User: The target is a putative PIN-family toxin from a Betaproteobacteria toxin-antitoxin system, and the binder is a nanobody.

Target: MTQSDLRRIVFDTNVLVSAAILPVSVSRKALLHAVEHFQLVHSDQTWAEFTEVICRKKFDRYFPDLSRHEFLLVVARASEFLNVSTIVSDCRDPKDNRFLALAIDAGAAAIVSGDSDLLMLNPYRGIRVMSPSDFLGI

Starting nanobody: QVQLQESGGGLVQAGGSLRLSCAASGTIFSILLMGWYRQAPGKERELVAGIFSSGDTLYADSVKSRFTISRDNAKNTVYLQMNSLKPEDTAVYYCAADLLSDPGTDYWGQGTQVTVSS

The predicted pose of the binder on its target:
């Protein structure tokens, strides 16, 4: 059976980074929940931001040997990558607009974020914006 | 520019408690991690506790179960509740922030002194 019947979910960068760094965390549980029950989606911009952040030297101690590369590979294989053409400017932080735009073009069921600036936009054009812990309940 | 303002330090008896606050102001976009480091005289600065914007937390082993980090996103403020304080917790405590938009640069507060007397 293809994954095309699963609802699409957008994760913001901070949740992905927390999930990558902290194997016993709400963010890691949320990521596994998304991979198992939804279709996680990225754009080139959101994926590039995620990979840049986890490659920062301050995080090296959380990724012994090749575990960083392995995590990226596993997540990428479980994810759908979409081209994004929608332009929005509703976020106070302009970099966060890329998650809104991705969610619109994906027809996403939700955006999973701990960022209060994103969470306060819930619902965004009919798309839910919810915390990782709330996401675990759906 | 991001400014970090610590408060809540002071002198306390061993076994006592303190609560530190760190308020972030200025152009604060995309905070990845906020937290606390401490530096005792003659020692290197060490991580005490951190909280990601996701809500996930991390702690140094030496303070686990005694210290609790939390945040108030509406105020861009992070708190460190320090219980069961020991003389070895004596240090200058610094608030720090790492932003997604400014890779490789940490922002630091001026520090607040915590002194635990026996």

What is the site like?

Reply: It is mostly helical. The target offers a hydrophobic patch around V15, V17, I21 and L22, polar groups at N14, S18 and S27, a basic pair at R56 and K58, and acidic loop residues D93 and D115. All structures and binding effects here are computed predictions, not measurements. Numbering runs sequentially along each chain, rather than by an antibody scheme.

User: Is the nanobody's F52Y/S54I variant predicted to strengthen or weaken binding?

Reply: It is predicted to weaken it greatly. In the starting CDR2, F52 rests against target I21 and L22, while S54 touches target V15 and hydrogen-bonds to S18. The substitutions add a hydroxyl beside hydrophobic residues and remove one that has a partner. Either could hurt, but the candidate has no reliable pose to check.

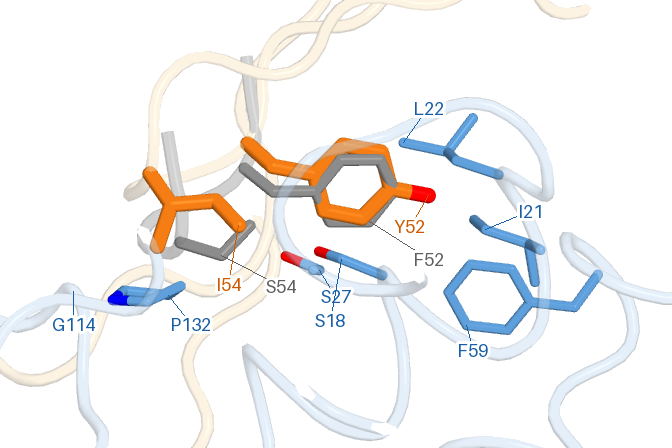
F52Y/S54I near target S18, I21 and L22, with old side chains gray, new ones orange and target residues blue. These views use one predicted model apiece and draw its polar contacts as dashes; the text follows the consensus of the predictions, so the two can differ.

User: Is binding gained or reduced with F29I/F52Y/L99V?

Reply: Sharply reduced, by prediction. Binder F29 originally lies against target R92 and D93, and binder L99 bonds through its backbone to target R56. The new contacts are uncertain. F52Y appears again, but its companions prevent singling it out.

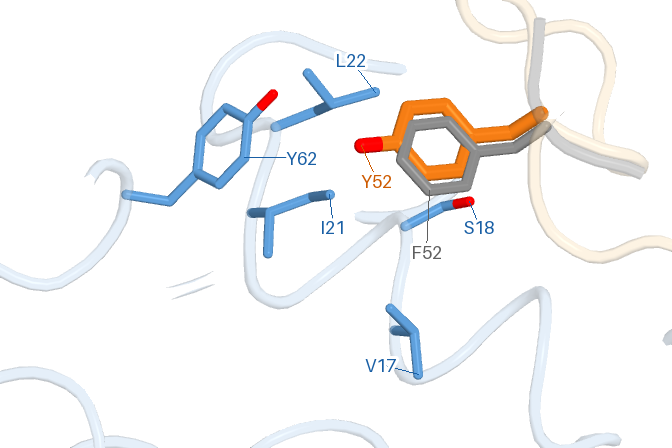
F52Y beside target V17, I21 and L22.

User: Would D98L/L100K be considered affinity-maturing?

Reply: No, it severely erodes predicted affinity. In CDR3, D98 forms salt bridges with target R56 and K58, and L100 meets target T13 and V53. The candidate cannot be placed confidently, but removing an acid and adding a base plausibly suits this basic stretch poorly.

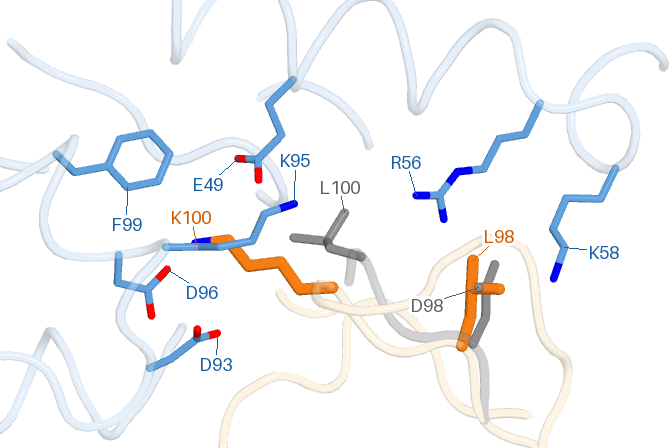
D98L/L100K laid onto the earlier pose, near target E49, R56 and K58.

User: What is the expected affinity change for D56E/D98E/P103L?

Reply: A large decrease. Binder D56 hydrogen-bonds to target S27 and the V26 backbone, while binder P103 only grazes target E52 and R56. Both acids keep their charge but lengthen, which may spoil their fit, though no dependable pose shows this.

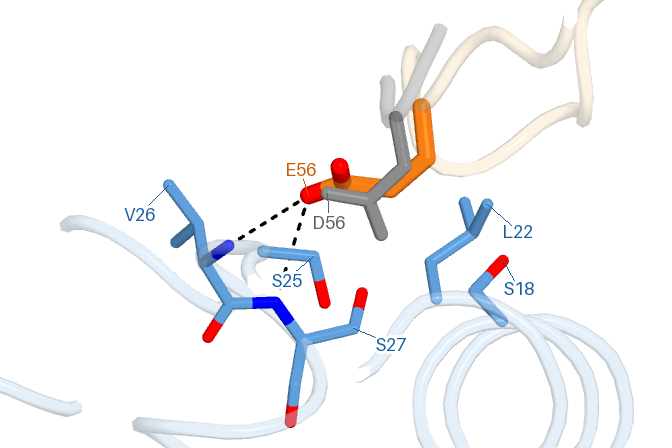
D56E beside target S25, V26 and S27.

User: Gain, loss or no change from D98W/P103T?

Reply: A large predicted loss. Tryptophan cannot replace the salt bridges from binder D98 to target R56 and K58. That seems likelier to matter than the peripheral proline, but the candidate's placement is unresolved.

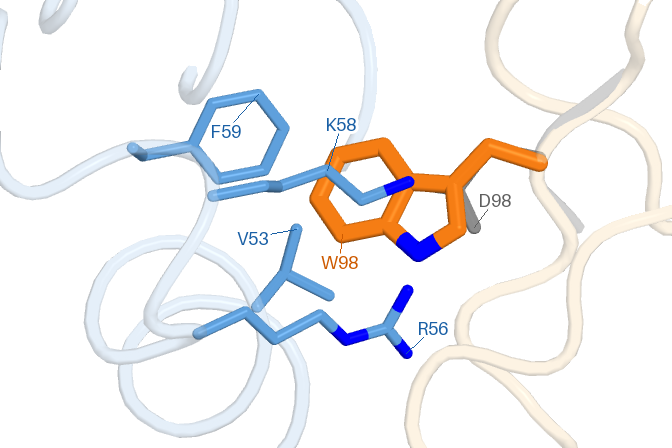
D98W overlaid on the earlier pose, near target R56, K58 and F59.

User: Is I31L/F52W predicted to strengthen or weaken binding?

Reply: To weaken it, so the starting nanobody remains the working design. Binder I31 makes a backbone hydrogen bond to target N14. Leucine might shift that backbone, or tryptophan might crowd target I21 and L22; the pose is too uncertain to say.

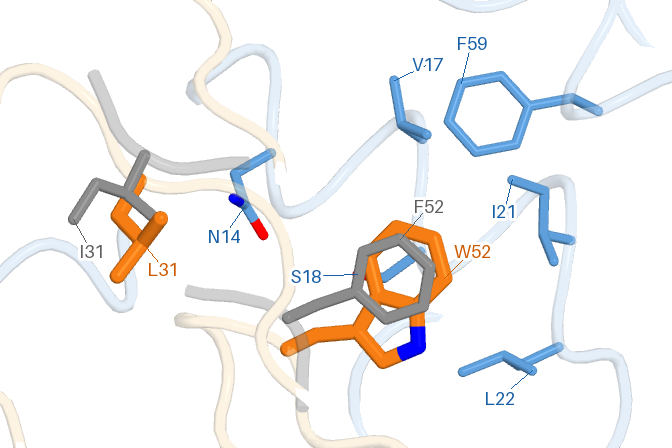
I31L/F52W near target N14, I21 and L22.

User: Is binding gained or reduced with S53L/P103G?

Reply: Gained, by prediction, and this becomes the working design. Binder S53 touches and hydrogen-bonds to target N14. Leucine gives up the bond but lies against both N14 and D115. Position 103 stays marginal, and binder L32 and L100 lose contact with target V53. Broader packing at 53 may explain the gain, although glycine's flexibility could contribute.

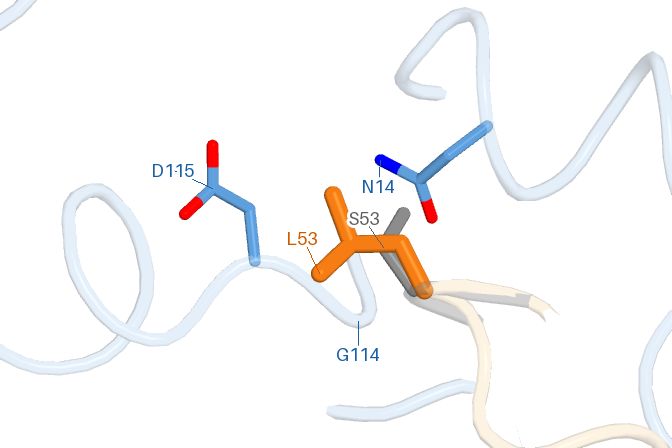
S53L beside target N14, G114 and D115.

User: Would L58M/D106F count as affinity-maturing?

Reply: No, modelled affinity falls steeply. Binder L58 contacts target L22, and binder D106 pairs with target K58. No trustworthy pose emerges, but phenylalanine cannot keep that salt bridge, a likely cost.

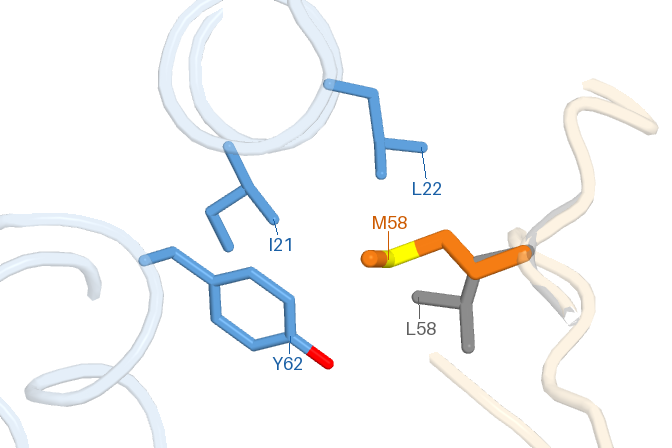
L58M laid onto the earlier pose, near target I21, L22 and Y62.

User: What affinity change is expected for L100M/D102W?

Reply: A large decrease. In the working design, L100 touches target T13 and bonds through its backbone to R56, which binder D102 merely brushes. A more flexible side chain and a bulky ring might unsettle CDR3, though their contacts cannot be assigned.

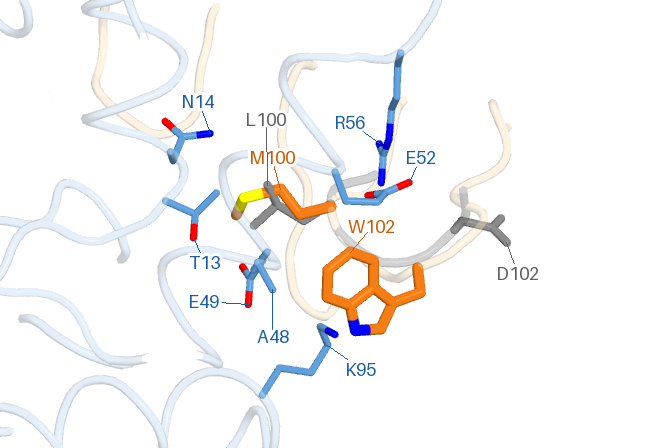
L100M/D102W near target T13, E49 and R56.

User: Gain, loss or no change from L100D/G103Q?

Reply: A predicted loss. Where leucine meets target T13, aspartate puts a negative charge near target E49 and D96, suggesting repulsion. Binder Q103 finds no lasting contact to compensate.

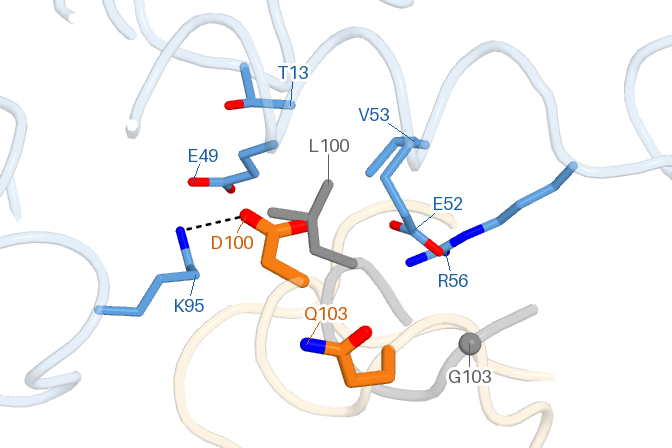
L100D/G103Q near target T13, E49 and E52.

User: Is S30Q/L100F/D106R predicted to strengthen or weaken binding?

Reply: To weaken it greatly. Binder S30 only skims target D93, so the other substitutions look more suspect: phenylalanine adds bulk near target T13, and arginine replaces target K58's acidic partner with a like charge. Without a credible pose, this remains inference.

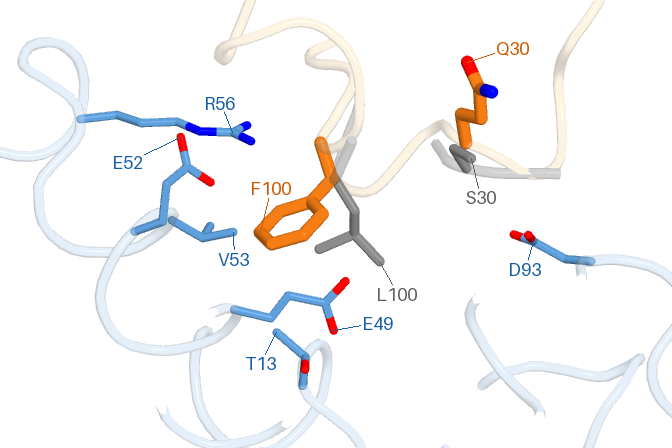
S30Q/L100F overlaid on the earlier pose, near target T13, E49 and D93.

User: Is binding gained or reduced with S54Y/D56Q/G103I?

Reply: Heavily reduced in the prediction, with no settled placement. Tyrosine may be too large for serine's spot beside target V15 and S18, and glutamine may disturb aspartate's bonds to target V26 and S27. Isoleucine also restricts the backbone at 103.

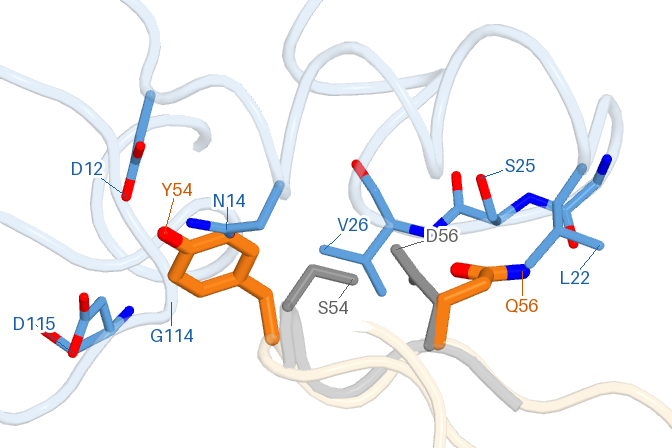
S54Y/D56Q laid onto the earlier pose, near target N14, S25 and V26.

User: Would F29Q/D98Q be affinity-maturing?

Reply: No, it erodes predicted affinity. Binder Q29 keeps contact with target D93 but loses R92. Binder Q98 still lies against target K58, yet its salt bridges are gone, suggesting that charge matters here. A new contact between binder L100 and target E49 apparently does not make up the difference.

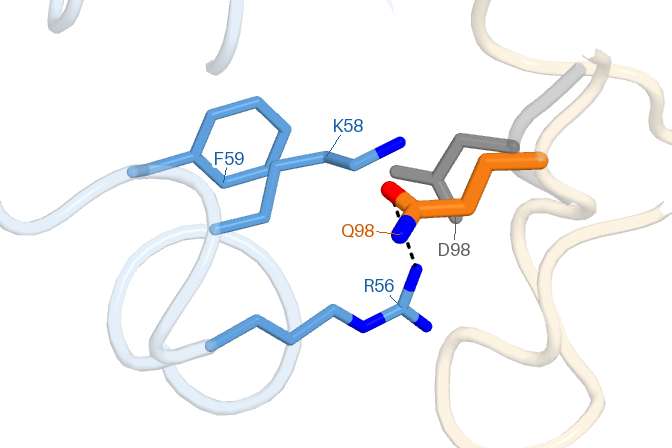
D98Q beside target R56, K58 and F59.

User: What is the expected affinity change for D102R/D106E?

Reply: A large decrease. Arginine could be repelled by target R56, and glutamate may reach target K58 less well than binder D106 does. The modelled arrangement is too doubtful to separate these possibilities.

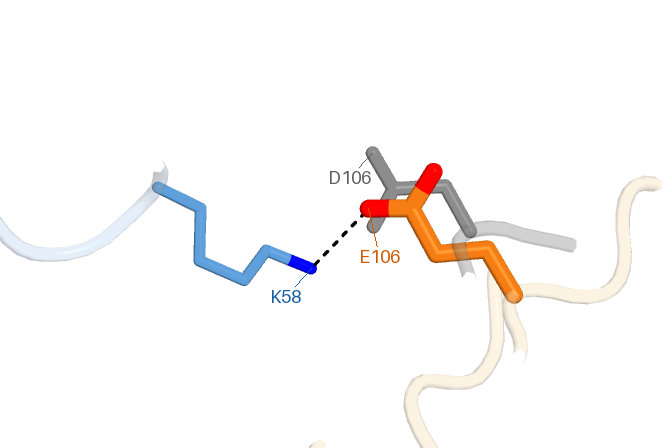
D106E beside target K58.

User: Gain, loss or no change from D56E/D98E?

Reply: A large predicted loss. Yet binder E56 still hydrogen-bonds to target V26 and S27, and binder E98 keeps the salt bridges to target R56 and K58. Binder S54 loses contact with target V15, while it and binder L32 gain bonds to target N14. These contacts do not explain so large a drop.

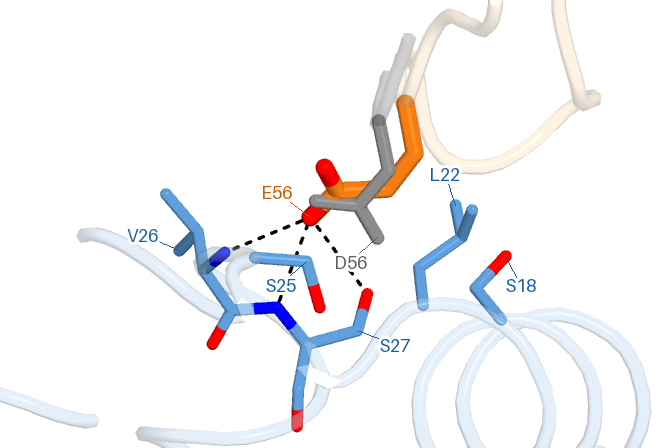
D56E among target S18, V26 and S27.

User: Is S30V/L100I/G103A predicted to strengthen or weaken binding?

Reply: To weaken it, leaving S53L/P103G as the working design. Binder V30 and A103 sit more firmly against target D93 and E52, respectively, and binder I100 adds target E49 to leucine's contacts. However, binder F29 loses target R92. The contacts identify no clear culprit.

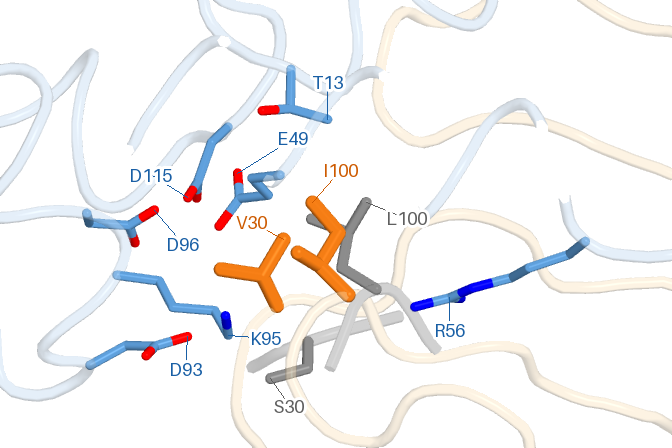
S30V/L100I near target T13, E49 and D93.

User: Is binding gained or reduced with S54T/L100I?

Reply: Gained, as modelled, and both substitutions join the working design. Threonine keeps serine's hydrogen bond to target S18 and its contact with V15, and also reaches N14, plausibly because it adds a methyl while retaining the hydroxyl. Binder I100 again adds target E49. Elsewhere, binder F52, L53 and L58 pick up target S18, G114 and Y62, respectively, while binder D56 stops packing against S18. Since L100I also occurs in a weaker candidate, its own contribution is unclear.

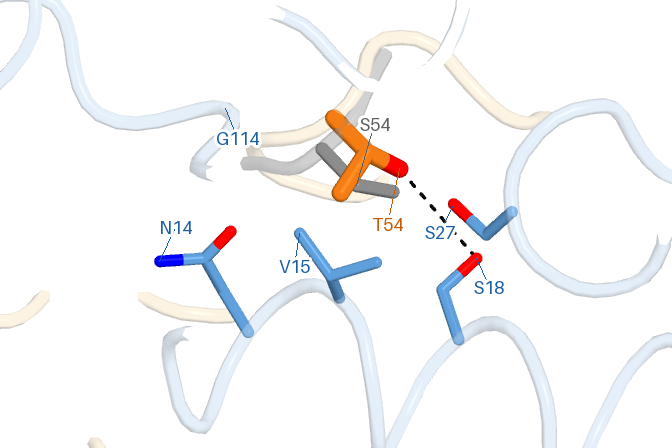
S54T beside target N14, V15 and S18.

User: Would F52M/L58E/G104Y be considered affinity-maturing?

Reply: Yes, predicted affinity rises, and all three are carried forward. Methionine keeps target S18 and I21 and trades L22 for V17, perhaps following the patch better than a rigid ring. Glutamate retains leucine's contacts with target L22 and Y62, adding a salt bridge to R61 and a hydrogen bond to Y62. Binder Y104 loses glycine's backbone bond to target K58 and has no stable partner. Binder S30 switches its hydrogen bond from target D93 to D115, and binder S101 leaves target K95. L58E offers the most visible explanation, but no candidate isolates it.

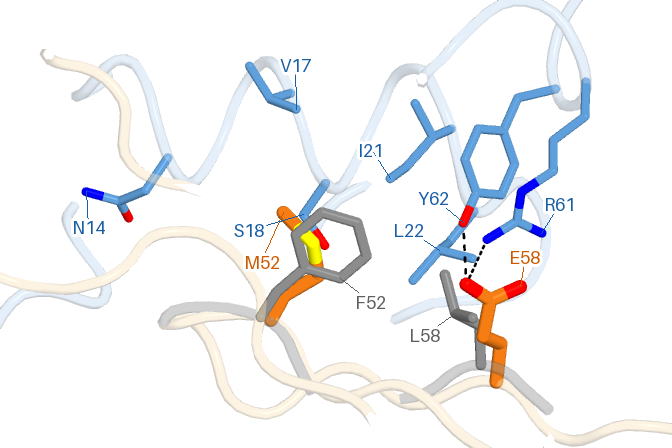
F52M/L58E near target V17, I21, R61 and Y62.

User: Which design comes out best overall?

Reply: The one carrying F52M/S53L/S54T/L58E/L100I/P103G/G104Y. It is predicted to bind far better than the starting nanobody, with a confidently modelled interface.

Final design: QVQLQESGGGLVQAGGSLRLSCAASGTIFSILLMGWYRQAPGKERELVAGIMLTGDTEYADSVKSRFTISRDNAKNTVYLQMNSLKPEDTAVYYCAADLISDGYTDYWGQGTQVTVSS

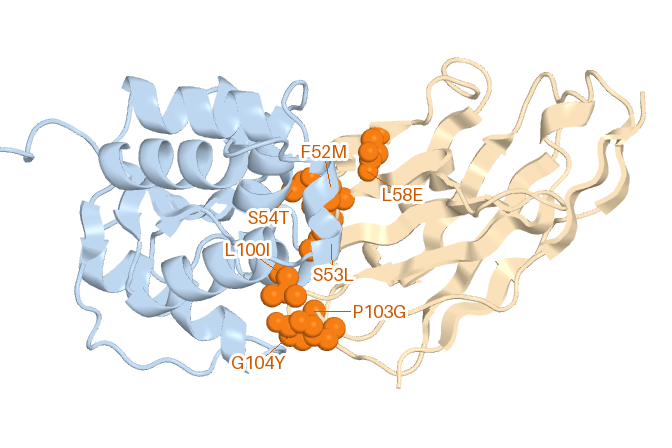
The whole final complex, with the target pale blue, the binder pale orange and side chains that differ from the start as orange spheres.

User: What does this target want from a binder?

Reply: The predictions favor a CDR2 that combines moderate-sized packing groups with well-placed polar ones. That means methionine at 52 against target V17 and I21, leucine at 53 against N14 and D115, and a small hydroxyl-bearing residue at 54 for S18. Aspartate at 56 serves target V26 and S27, and glutamate at 58 serves R61 and Y62.

In CDR3, they favor aspartates at 98 and 106 facing target K58, a branched aliphatic residue at 100 beside target T13, and backbone bonds from 99 and 100 to target R56. In CDR1, F29 and S30 meet the target's acidic loops, while L32 covers target N14 and V17.

Candidates fare worse with tyrosine or tryptophan at 52, isoleucine or tyrosine at 54, a charge or ring at 100, or any tested replacement of binder D56, D98 or D106, even glutamate. Because the substitutions always come in groups, these preferences are inferred from combinations.